The target is an NTF2 fold immunity protein from Bacteroidota.

Target sequence: MSKKETLVNPNPEIDGYISNAETAIKIAEAVWLPIYGEGIYNKKPFKAELKDSIWVVEGTVSPDKLGGAPYLRIQKKDGKILEVTHFQ

Starting nanobody, numbered sequentially along the chain: QVQLVESGGGLVQAGDSLRLSCAASGRTSGIEELGWFRQAPGKERERVASILVSSGRTDYADSVKGRFTISRDNAKRTLYLQMNTLKPEDTAVYYCAALDSRLLQYWGQGTQVTVSS

This is the structural model for those sequences.
Amino acid sequence: MSKKETLVNPNPEIDGYISNAETAIKIAEAVWLPIYGEGIYNKKPFKAELKDSIWVVEGTVSPDKLGGAPYLRIQKKDGKILEVTHFQ
Amino acid sequence: QVQLVESGGGLVQAGDSLRLSCAASGRTSGIEELGWFRQAPGKERERVASILVSSGRTDYADSVKGRFTISRDNAKRTLYLQMNTLKPEDTAVYYCAALDSRLLQYWGQGTQVTVSS
């Protein structure tokens, strides 16, 4: 039995699969939710910043809350998750 | 999962001292930070003082620095706020708060502190 499939790069001109901040935030939320649960939604808004081809995604601590915002680093190119934690 | 109950509020004169207590019960082993907040009529709730469980590091609002002291008694599972040199502008409902390792924040019911001049 042989496979005659060839892999195709559907987006040859896109520099990395995680192409914008909105996508990075959605991935971060999906990773955080099983770890932290719905407590992450007390730490909105979530923001993403691209530094050296790495998305840094973090939540916000408002003045009427105790500290602790979720934090994630993910490679733009392939979505490798480099760090998942939260500030104290 | 965590219940917080404040006590020790009341009516005092300017210059007096008052100590608030917050008894914690339930699953307290995961708590990472504790704090006191207050809300005066017509104002937003604001942080007064906080303490990190792991390091004991404290932080205070500028308006209370040098007058208020946050502390814990681990054996009693109790958080305290020592309030010295009270001013009428300290009048507020004071709330105990806790943050666990899953970023859930728990609140007590509040205790009224009224400082008359």
């Amino acid at each position: 039995m042989s496979k005659k499939e060839t892999l195709v790069n559907p987006n040859p001109e896109i520099d990395g699969y995680i192409s914008n901040a909105e996508t990075a935030i959605k991935i971060a939320e999906a990773v955080w939710l099983p770890i932290y649960g719905e407590g992450i939604y007390n730490k909105k808004p979530f923001k993403a910043e691209l530094k050296d081809s790495i998305w840094v995604v973090e939540g916000t601590v408002s003045p009427d809350k105790l500290g602790g915002a979720p934090y994630l680093r993910i490679q733009k190119k392939d979505g490798k998750i480099l760090e998942v934690t939260h500030f104290q | 999962q965590v219940q917080l109950v404040e006590s020790g509020g009341g009516l005092v004169q300017a210059g007096d001292s008052l100590r608030l207590s917050c008894a914690a019960s339930g699953r307290t082993s995961g708590i990472e930070e504790l704090g006191w907040f207050r809300q005066a009529p017509g104002k937003e709730r604001e942080r007064v003082a906080s303490i990190l469980v792991s390091s004991g590091r404290t932080d205070y609002a500028d308006s209370v620095k040098g007058r208020f002291t946050i502390s814990r008694d681990n054996a009693k599972r109790t958080l305290y706020l020592q309030m010295n040199t009270l001013k009428p502008e300290d009048t507020a409902v004071y709330y105990c708060a806790a943050l666990d390792s899953r970023l859930l924040q728990y609140w007590g019911q509040g205790t009224q502190v009224t400082v008359s001049s």

All structures and binding changes described here are computed predictions, and none has been checked by measurement.

## Step 1: Leu34Ala

The binder's Leu34, in CDR1, only grazes target Leu66. Does Leu34Ala reduce the binder's predicted affinity?

Prediction: No, it stays about the same, and the starting design remains the incumbent, or best so far. Alanine also grazes Leu66, and binder Ser54 gains a hydrogen bond to target Gln88. The larger side chain apparently adds little.

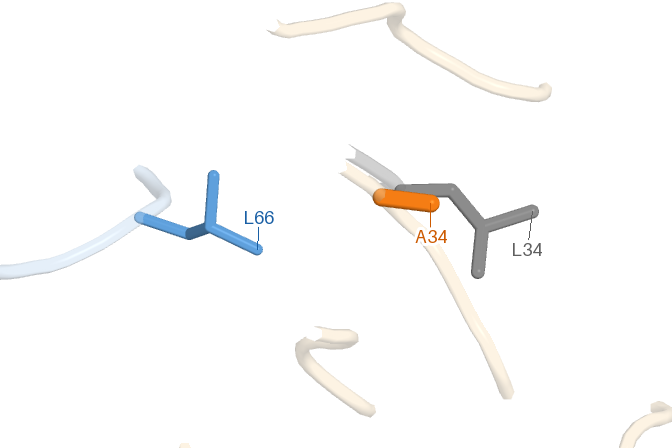
Leu34Ala beside target Leu66, with the old side chain gray, the new one orange and target residues blue. In every panel, a dashed line is a polar contact in that particular model; the text counts only contacts that most of the models share.

## Step 2: Gln105Tyr

In the binder's CDR3, Gln105 rests against target loop residues Lys65 and Leu66 and hydrogen-bonds to Leu66's backbone. Is the Gln105Tyr variant going to bind worse?

Prediction: No, better, and it becomes the incumbent. Tyrosine keeps those contacts and reaches a target helix, touching Asn42 and hydrogen-bonding to Lys43. Binder Leu103 and Leu104 settle against target Gly39, and Leu103's backbone bonds to Asn42. The long, polar-tipped ring probably helps by bridging loop and helix.

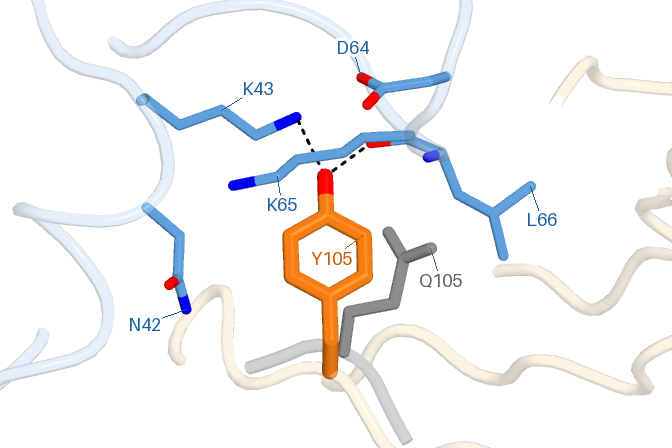
Gln105Tyr with target Asn42, Lys43, Lys65 and Leu66.

## Step 3: Leu99Ile

The binder's Leu99, in CDR3, lies against target Leu66. What does Leu99Ile do to the strength of the complex?

Prediction: It weakens it, so leucine stays. Isoleucine touches Leu66 and Gly67, but binder Phe37 loses target Lys65 and binder Leu103 loses Lys43. Branching nearer the backbone may shift the neighbors.

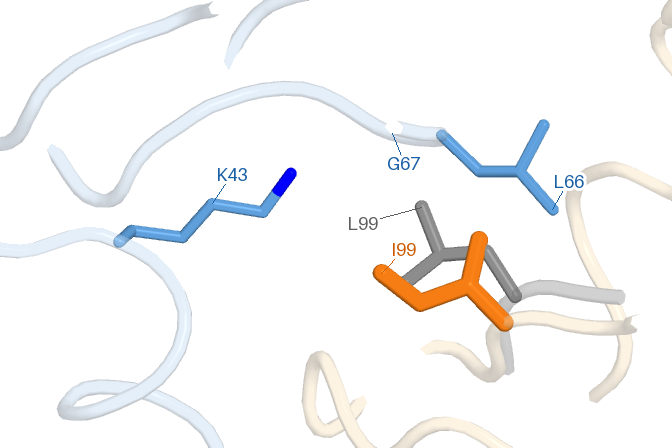
Leu99Ile with target Lys43, Leu66 and Gly67.

## Step 4: Leu34Pro

Binder Leu34 still has only marginal contact with target Leu66. Can the Leu34Pro variant out-bind the incumbent?

Prediction: No, it falls far short, and no reliable pose emerges. Since alanine is tolerated, the likely trouble is proline's constrained backbone and missing amide hydrogen, which could distort the nanobody.

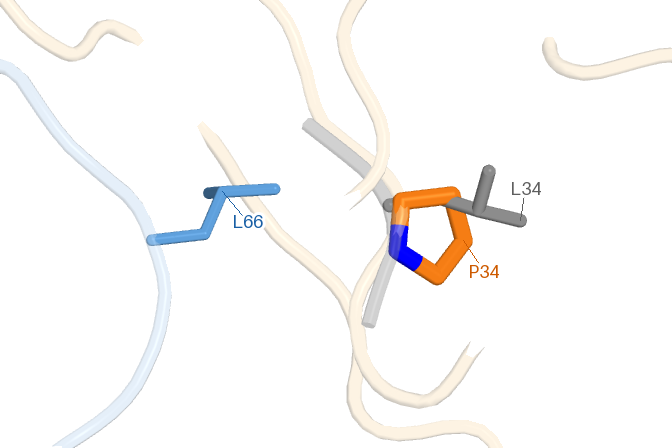
Leu34Pro near target Leu66, with the variant laid onto the earlier design's pose.

## Step 5: Tyr105Phe

Binder Tyr105 touches target Asn42, Lys65 and Leu66, and hydrogen-bonds to Lys43 and Leu66's backbone. What is Tyr105Phe likely to do to binding?

Prediction: Likely diminish it greatly, so tyrosine stays. Phenylalanine retains only the packing against Leu66, and binder Leu103 loses target Gly39, Asn42 and Lys43. Small gains elsewhere do not compensate. The missing hydroxyl seems to be what ties this part of CDR3 to the helix.

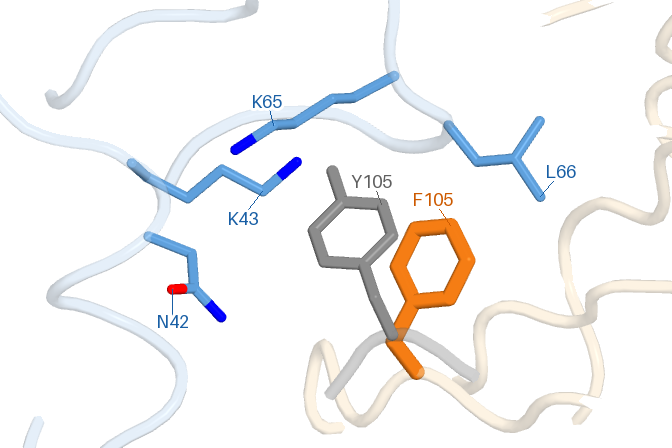
Tyr105Phe with target Asn42, Lys43, Lys65 and Leu66.

## Step 6: Leu103Ile

The binder's Leu103, in CDR3, nestles between the target's helical Tyr36, Gly39, Ile40 and Lys43 and its strand residues Pro70 and His86. Its backbone bonds to Asn42. Does Leu103Ile reduce affinity?

Prediction: Yes, sharply, and leucine stays. The complex cannot be modelled with confidence. The isomers are equally greasy, which suggests that this pocket selects for shape.

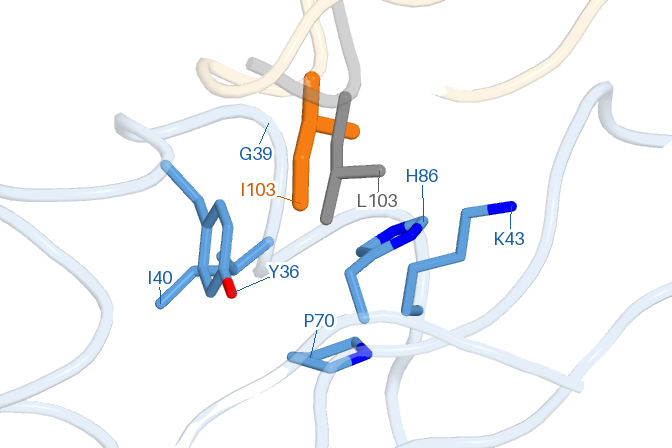
Leu103Ile with target Tyr36, Gly39, Ile40, Lys43, Pro70 and His86.

## Step 7: Glu33Leu+Tyr105Val

Binder Glu33, in CDR1, touches target Leu66 and hydrogen-bonds to Gly67's backbone, while Tyr105 spans from Leu66 to Lys43. Is the Glu33Leu+Tyr105Val variant going to bind worse?

Prediction: Yes, far worse, with no dependable pose, and the incumbent stands. Both substitutions remove side chains able to hydrogen-bond. Losing tyrosine's hydroxyl might suffice, judging by step 5, but their effects cannot be separated.

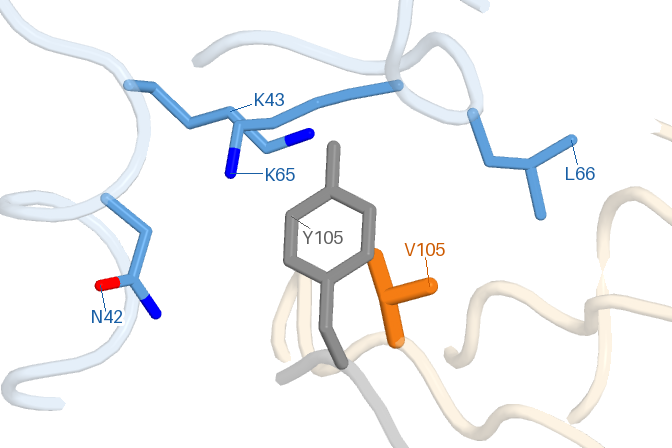
Tyr105Val with target Asn42, Lys43, Lys65 and Leu66.

## Step 8: Leu103Phe

Binder Leu103 occupies the pocket between target Tyr36, Gly39, Ile40, Lys43, Pro70 and His86. What does Leu103Phe do to the strength of the complex?

Prediction: It strengthens it, giving a new incumbent. Phenylalanine keeps leucine's contacts and adds target Ala69, probably filling the pocket more completely. Binder Glu32 now packs against target His86 and Gln88, and Leu99 against Gly67, though Leu104 leaves Gly39.

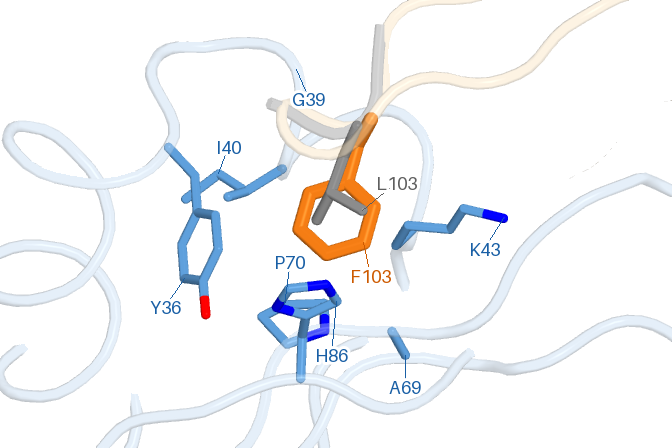
Leu103Phe with target Tyr36, Ile40, Ala69, Pro70 and His86.

## Step 9: Arg102Leu+Phe103Leu

In the binder's CDR3, Arg102 leans on target Tyr36 and hydrogen-bonds to the backbone of Ile35 and Tyr36, while Phe103 fills the pocket. Can Arg102Leu+Phe103Leu out-bind the incumbent?

Prediction: No, it falls far short. Leu102 only brushes the helix, and Leu103 lacks contact with target Lys43 and Ala69. This loss exceeds the gain in step 8, hinting that arginine's hydrogen bonds matter too.

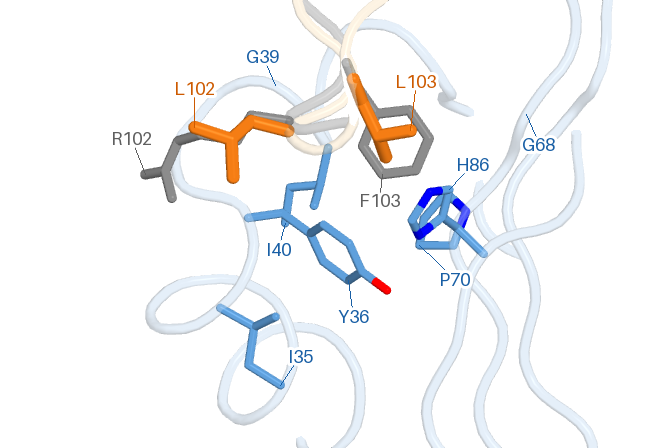
Arg102Leu+Phe103Leu with target Ile35, Tyr36, Ile40, Pro70 and His86.

## Step 10: Phe103Tyr

Binder Phe103 reaches across the pocket to target Ala69. What is Phe103Tyr likely to do to binding?

Prediction: Likely diminish it greatly, so phenylalanine stays. Tyrosine loses Ala69, binder Glu32 stops packing against target His86 and Gln88, and Ser54 loses its bond to Gln88. The hydroxyl may be too bulky or too polar for this pocket.

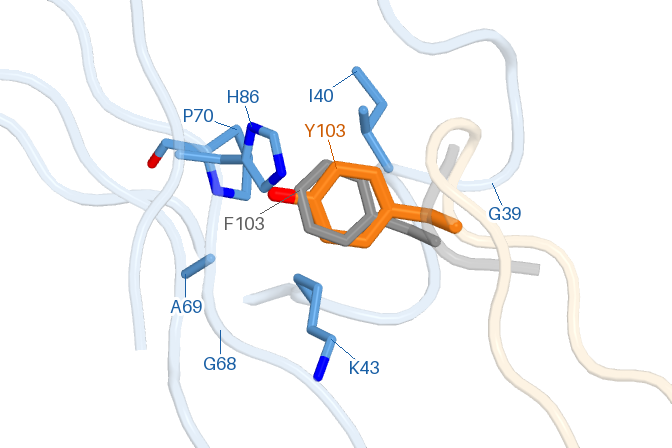
Phe103Tyr with target Ile40, Ala69, Pro70 and His86.

## Step 11: Gly35Asp

The binder's Gly35, in CDR1, makes faint contact with target Leu66. Does Gly35Asp reduce affinity?

Prediction: Yes, severely, and glycine stays. No credible pose is found. Aspartate may crowd the site and bury a charge beside hydrophobic Leu66.

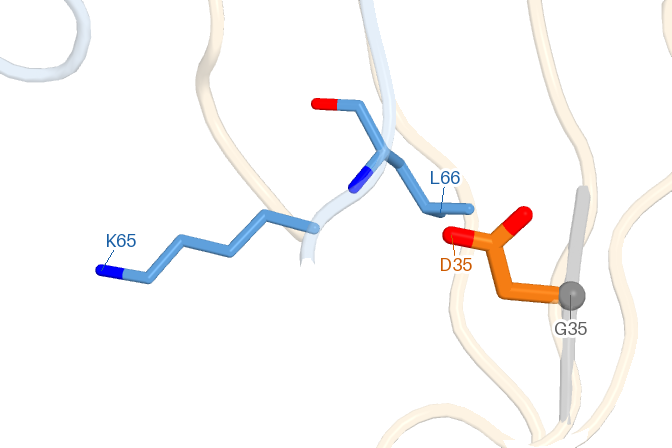
Gly35Asp near target Lys65 and Leu66, with the variant laid onto the earlier design's pose.

## Step 12: Tyr105Trp

In the incumbent, Tyr105 touches target Asn42 and Leu66 and hydrogen-bonds to Lys43 and Leu66's backbone. Is the Tyr105Trp variant going to bind worse?

Prediction: Yes, far worse, so tyrosine stays. Tryptophan adds packing against Lys43 and Lys65 but loses the hydrogen bond to Lys43. As with phenylalanine, a ring seems insufficient without the hydroxyl.

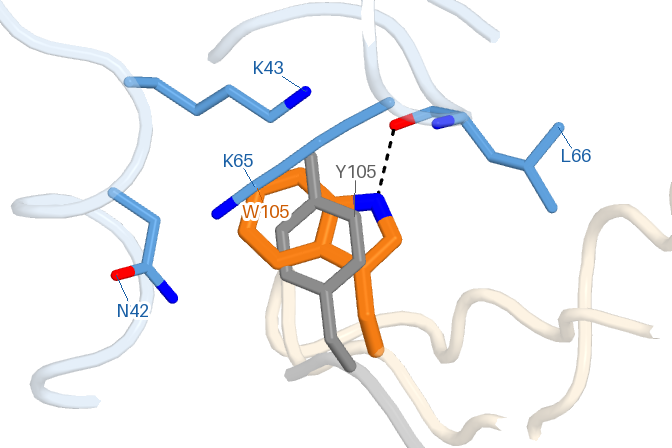
Tyr105Trp with target Asn42, Lys43, Lys65 and Leu66.

## Step 13: Leu99Thr+Phe103Val

Binder Leu99 covers target Leu66 and Gly67, and Phe103 sits in the pocket. What does Leu99Thr+Phe103Val do to the strength of the complex?

Prediction: It weakens it greatly, leaving no trustworthy pose, and the incumbent stands. Both replacements are smaller and branch near the backbone. Isoleucine, similarly branched, fares poorly at each position, so either could be responsible.

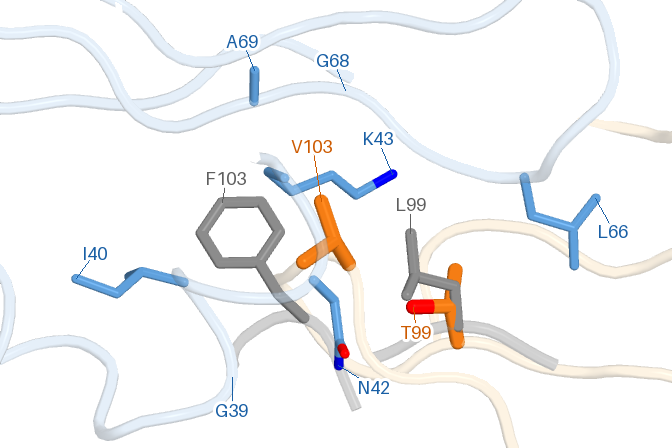
Leu99Thr+Phe103Val near target Ile40, Lys43, Leu66 and Ala69, with the variant laid onto the earlier design's pose.

## Step 14: Leu52Ile

The binder's Leu52, in CDR2, rests against Gln88, the target's last residue. Can the Leu52Ile variant out-bind the incumbent?

Prediction: No, it roughly ties, and leucine stays. Isoleucine only skims Gln88, suggesting that close packing here matters little.

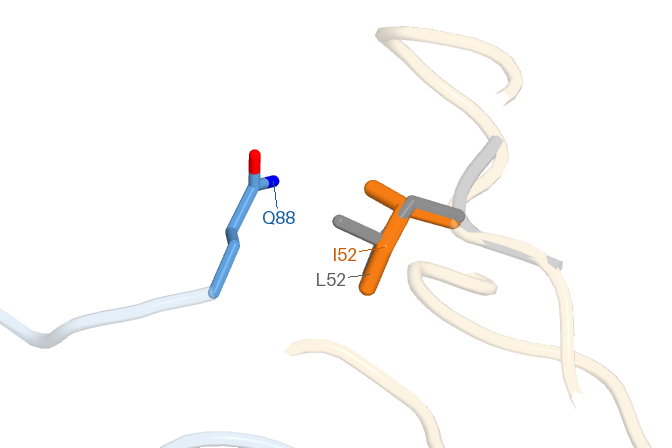
Leu52Ile beside target Gln88.

## Step 15: Leu34Phe+Phe103Tyr

Binder Leu34 grazes target Leu66, while Phe103 contacts both the helix and the strands. What is Leu34Phe+Phe103Tyr likely to do to binding?

Prediction: Likely diminish it greatly, so neither is kept. Phe34 still only grazes Leu66, and Tyr103 loses target Ala69, Pro70 and the bond to Asn42. Phe103Tyr alone causes a large drop, so the effect of Leu34Phe is unclear.

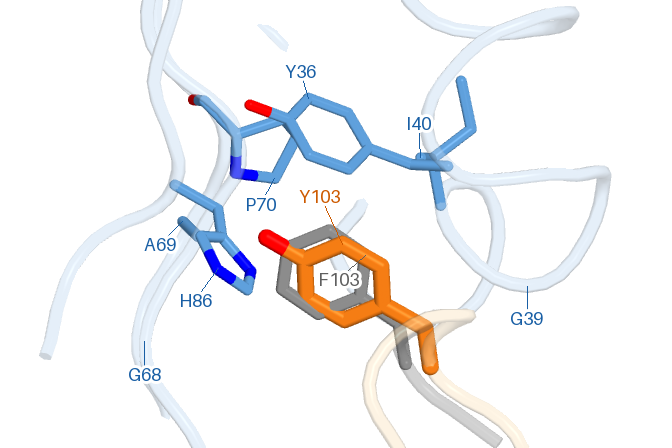
Phe103Tyr with target Tyr36, Ile40, Ala69, Pro70 and His86.

## Step 16: Leu99His+Ser101Trp

In the binder's CDR3, Leu99 lies against target Leu66 and Gly67, and Ser101 scarcely reaches Tyr36. Does Leu99His+Ser101Trp reduce affinity?

Prediction: No, it raises it, and both substitutions enter the incumbent. Histidine keeps leucine's contacts while touching and hydrogen-bonding to target Lys43. Tryptophan packs against Tyr36, and binder Phe103 gains Gly68. The polar link and the aromatic contact could each help, but neither is tested alone.

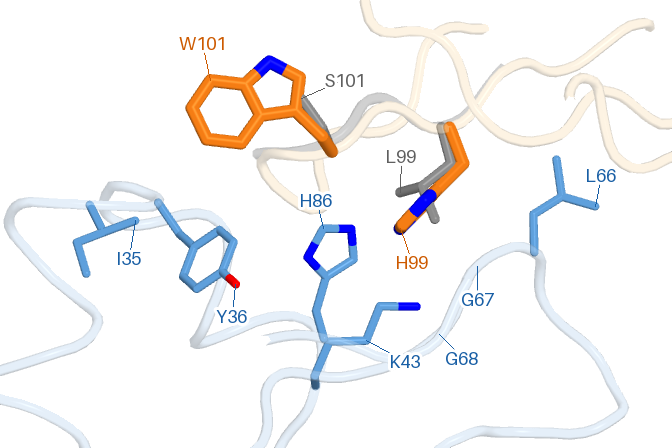
Leu99His+Ser101Trp with target Tyr36, Lys43, Leu66 and Gly67.

## Step 17: Phe103Trp

Binder Phe103 now touches target Tyr36, Gly39, Ile40, Lys43, Gly68, Ala69, Pro70 and His86. Is the Phe103Trp variant going to bind worse?

Prediction: Yes, far worse, so phenylalanine stays. Tryptophan touches the same residues, but binder His99 lets go of target Lys43 and bonds to Gly67's backbone instead. The larger ring may overfill the pocket, though the contacts alone hardly explain so large a loss.

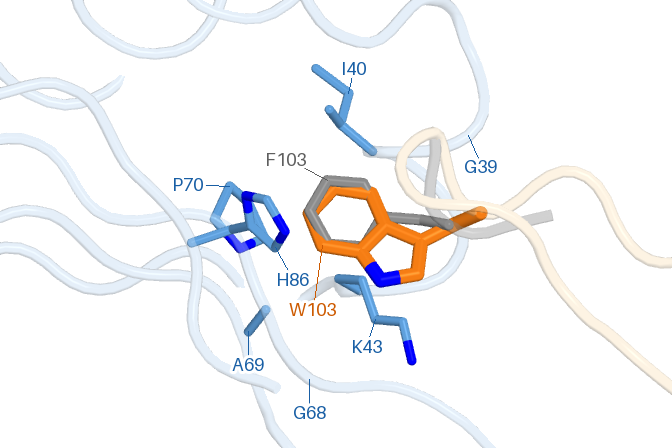
Phe103Trp with target Ile40, Lys43, Gly68, Ala69, Pro70 and His86.

## The overall best design

The last incumbent carries Leu99His+Ser101Trp+Leu103Phe+Gln105Tyr. It has a confidently modelled interface and is predicted to bind far better than the starting design.

Final sequence: QVQLVESGGGLVQAGDSLRLSCAASGRTSGIEELGWFRQAPGKERERVASILVSSGRTDYADSVKGRFTISRDNAKRTLYLQMNTLKPEDTAVYYCAAHDWRFLYYWGQGTQVTVSS

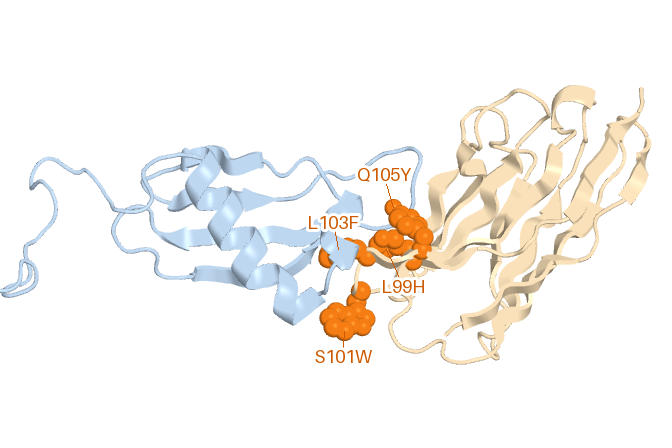
The whole final complex, with the target pale blue, the binder pale orange and side chains that differ from the start as orange spheres.

## What this target wants

The predictions favor a CDR3 that grips both the target's helix from Tyr36 to Lys43 and its Leu66 loop. At binder position 103 they prefer phenylalanine, with leucine second, while isoleucine, tyrosine and tryptophan fare much worse. At 105 they prefer tyrosine, apparently for a hydroxyl that reaches target Lys43. His99 and Trp101 are favored as a pair, meeting target Lys43 and Tyr36, and Arg102 seems worth keeping for its bonding to the helix backbone.

Outside CDR3, binder Glu33 and framework Phe37 and Arg47 contact the Leu66 loop, and Glu32 bonds to target His86, though none is tested alone. Alanine at binder position 34 and isoleucine at 52 appear neutral. The predictions argue against proline at 34, aspartate at 35, side chains that branch near the backbone at 99 or 103, and trading the hydrogen bonds to Lys43 for extra bulk.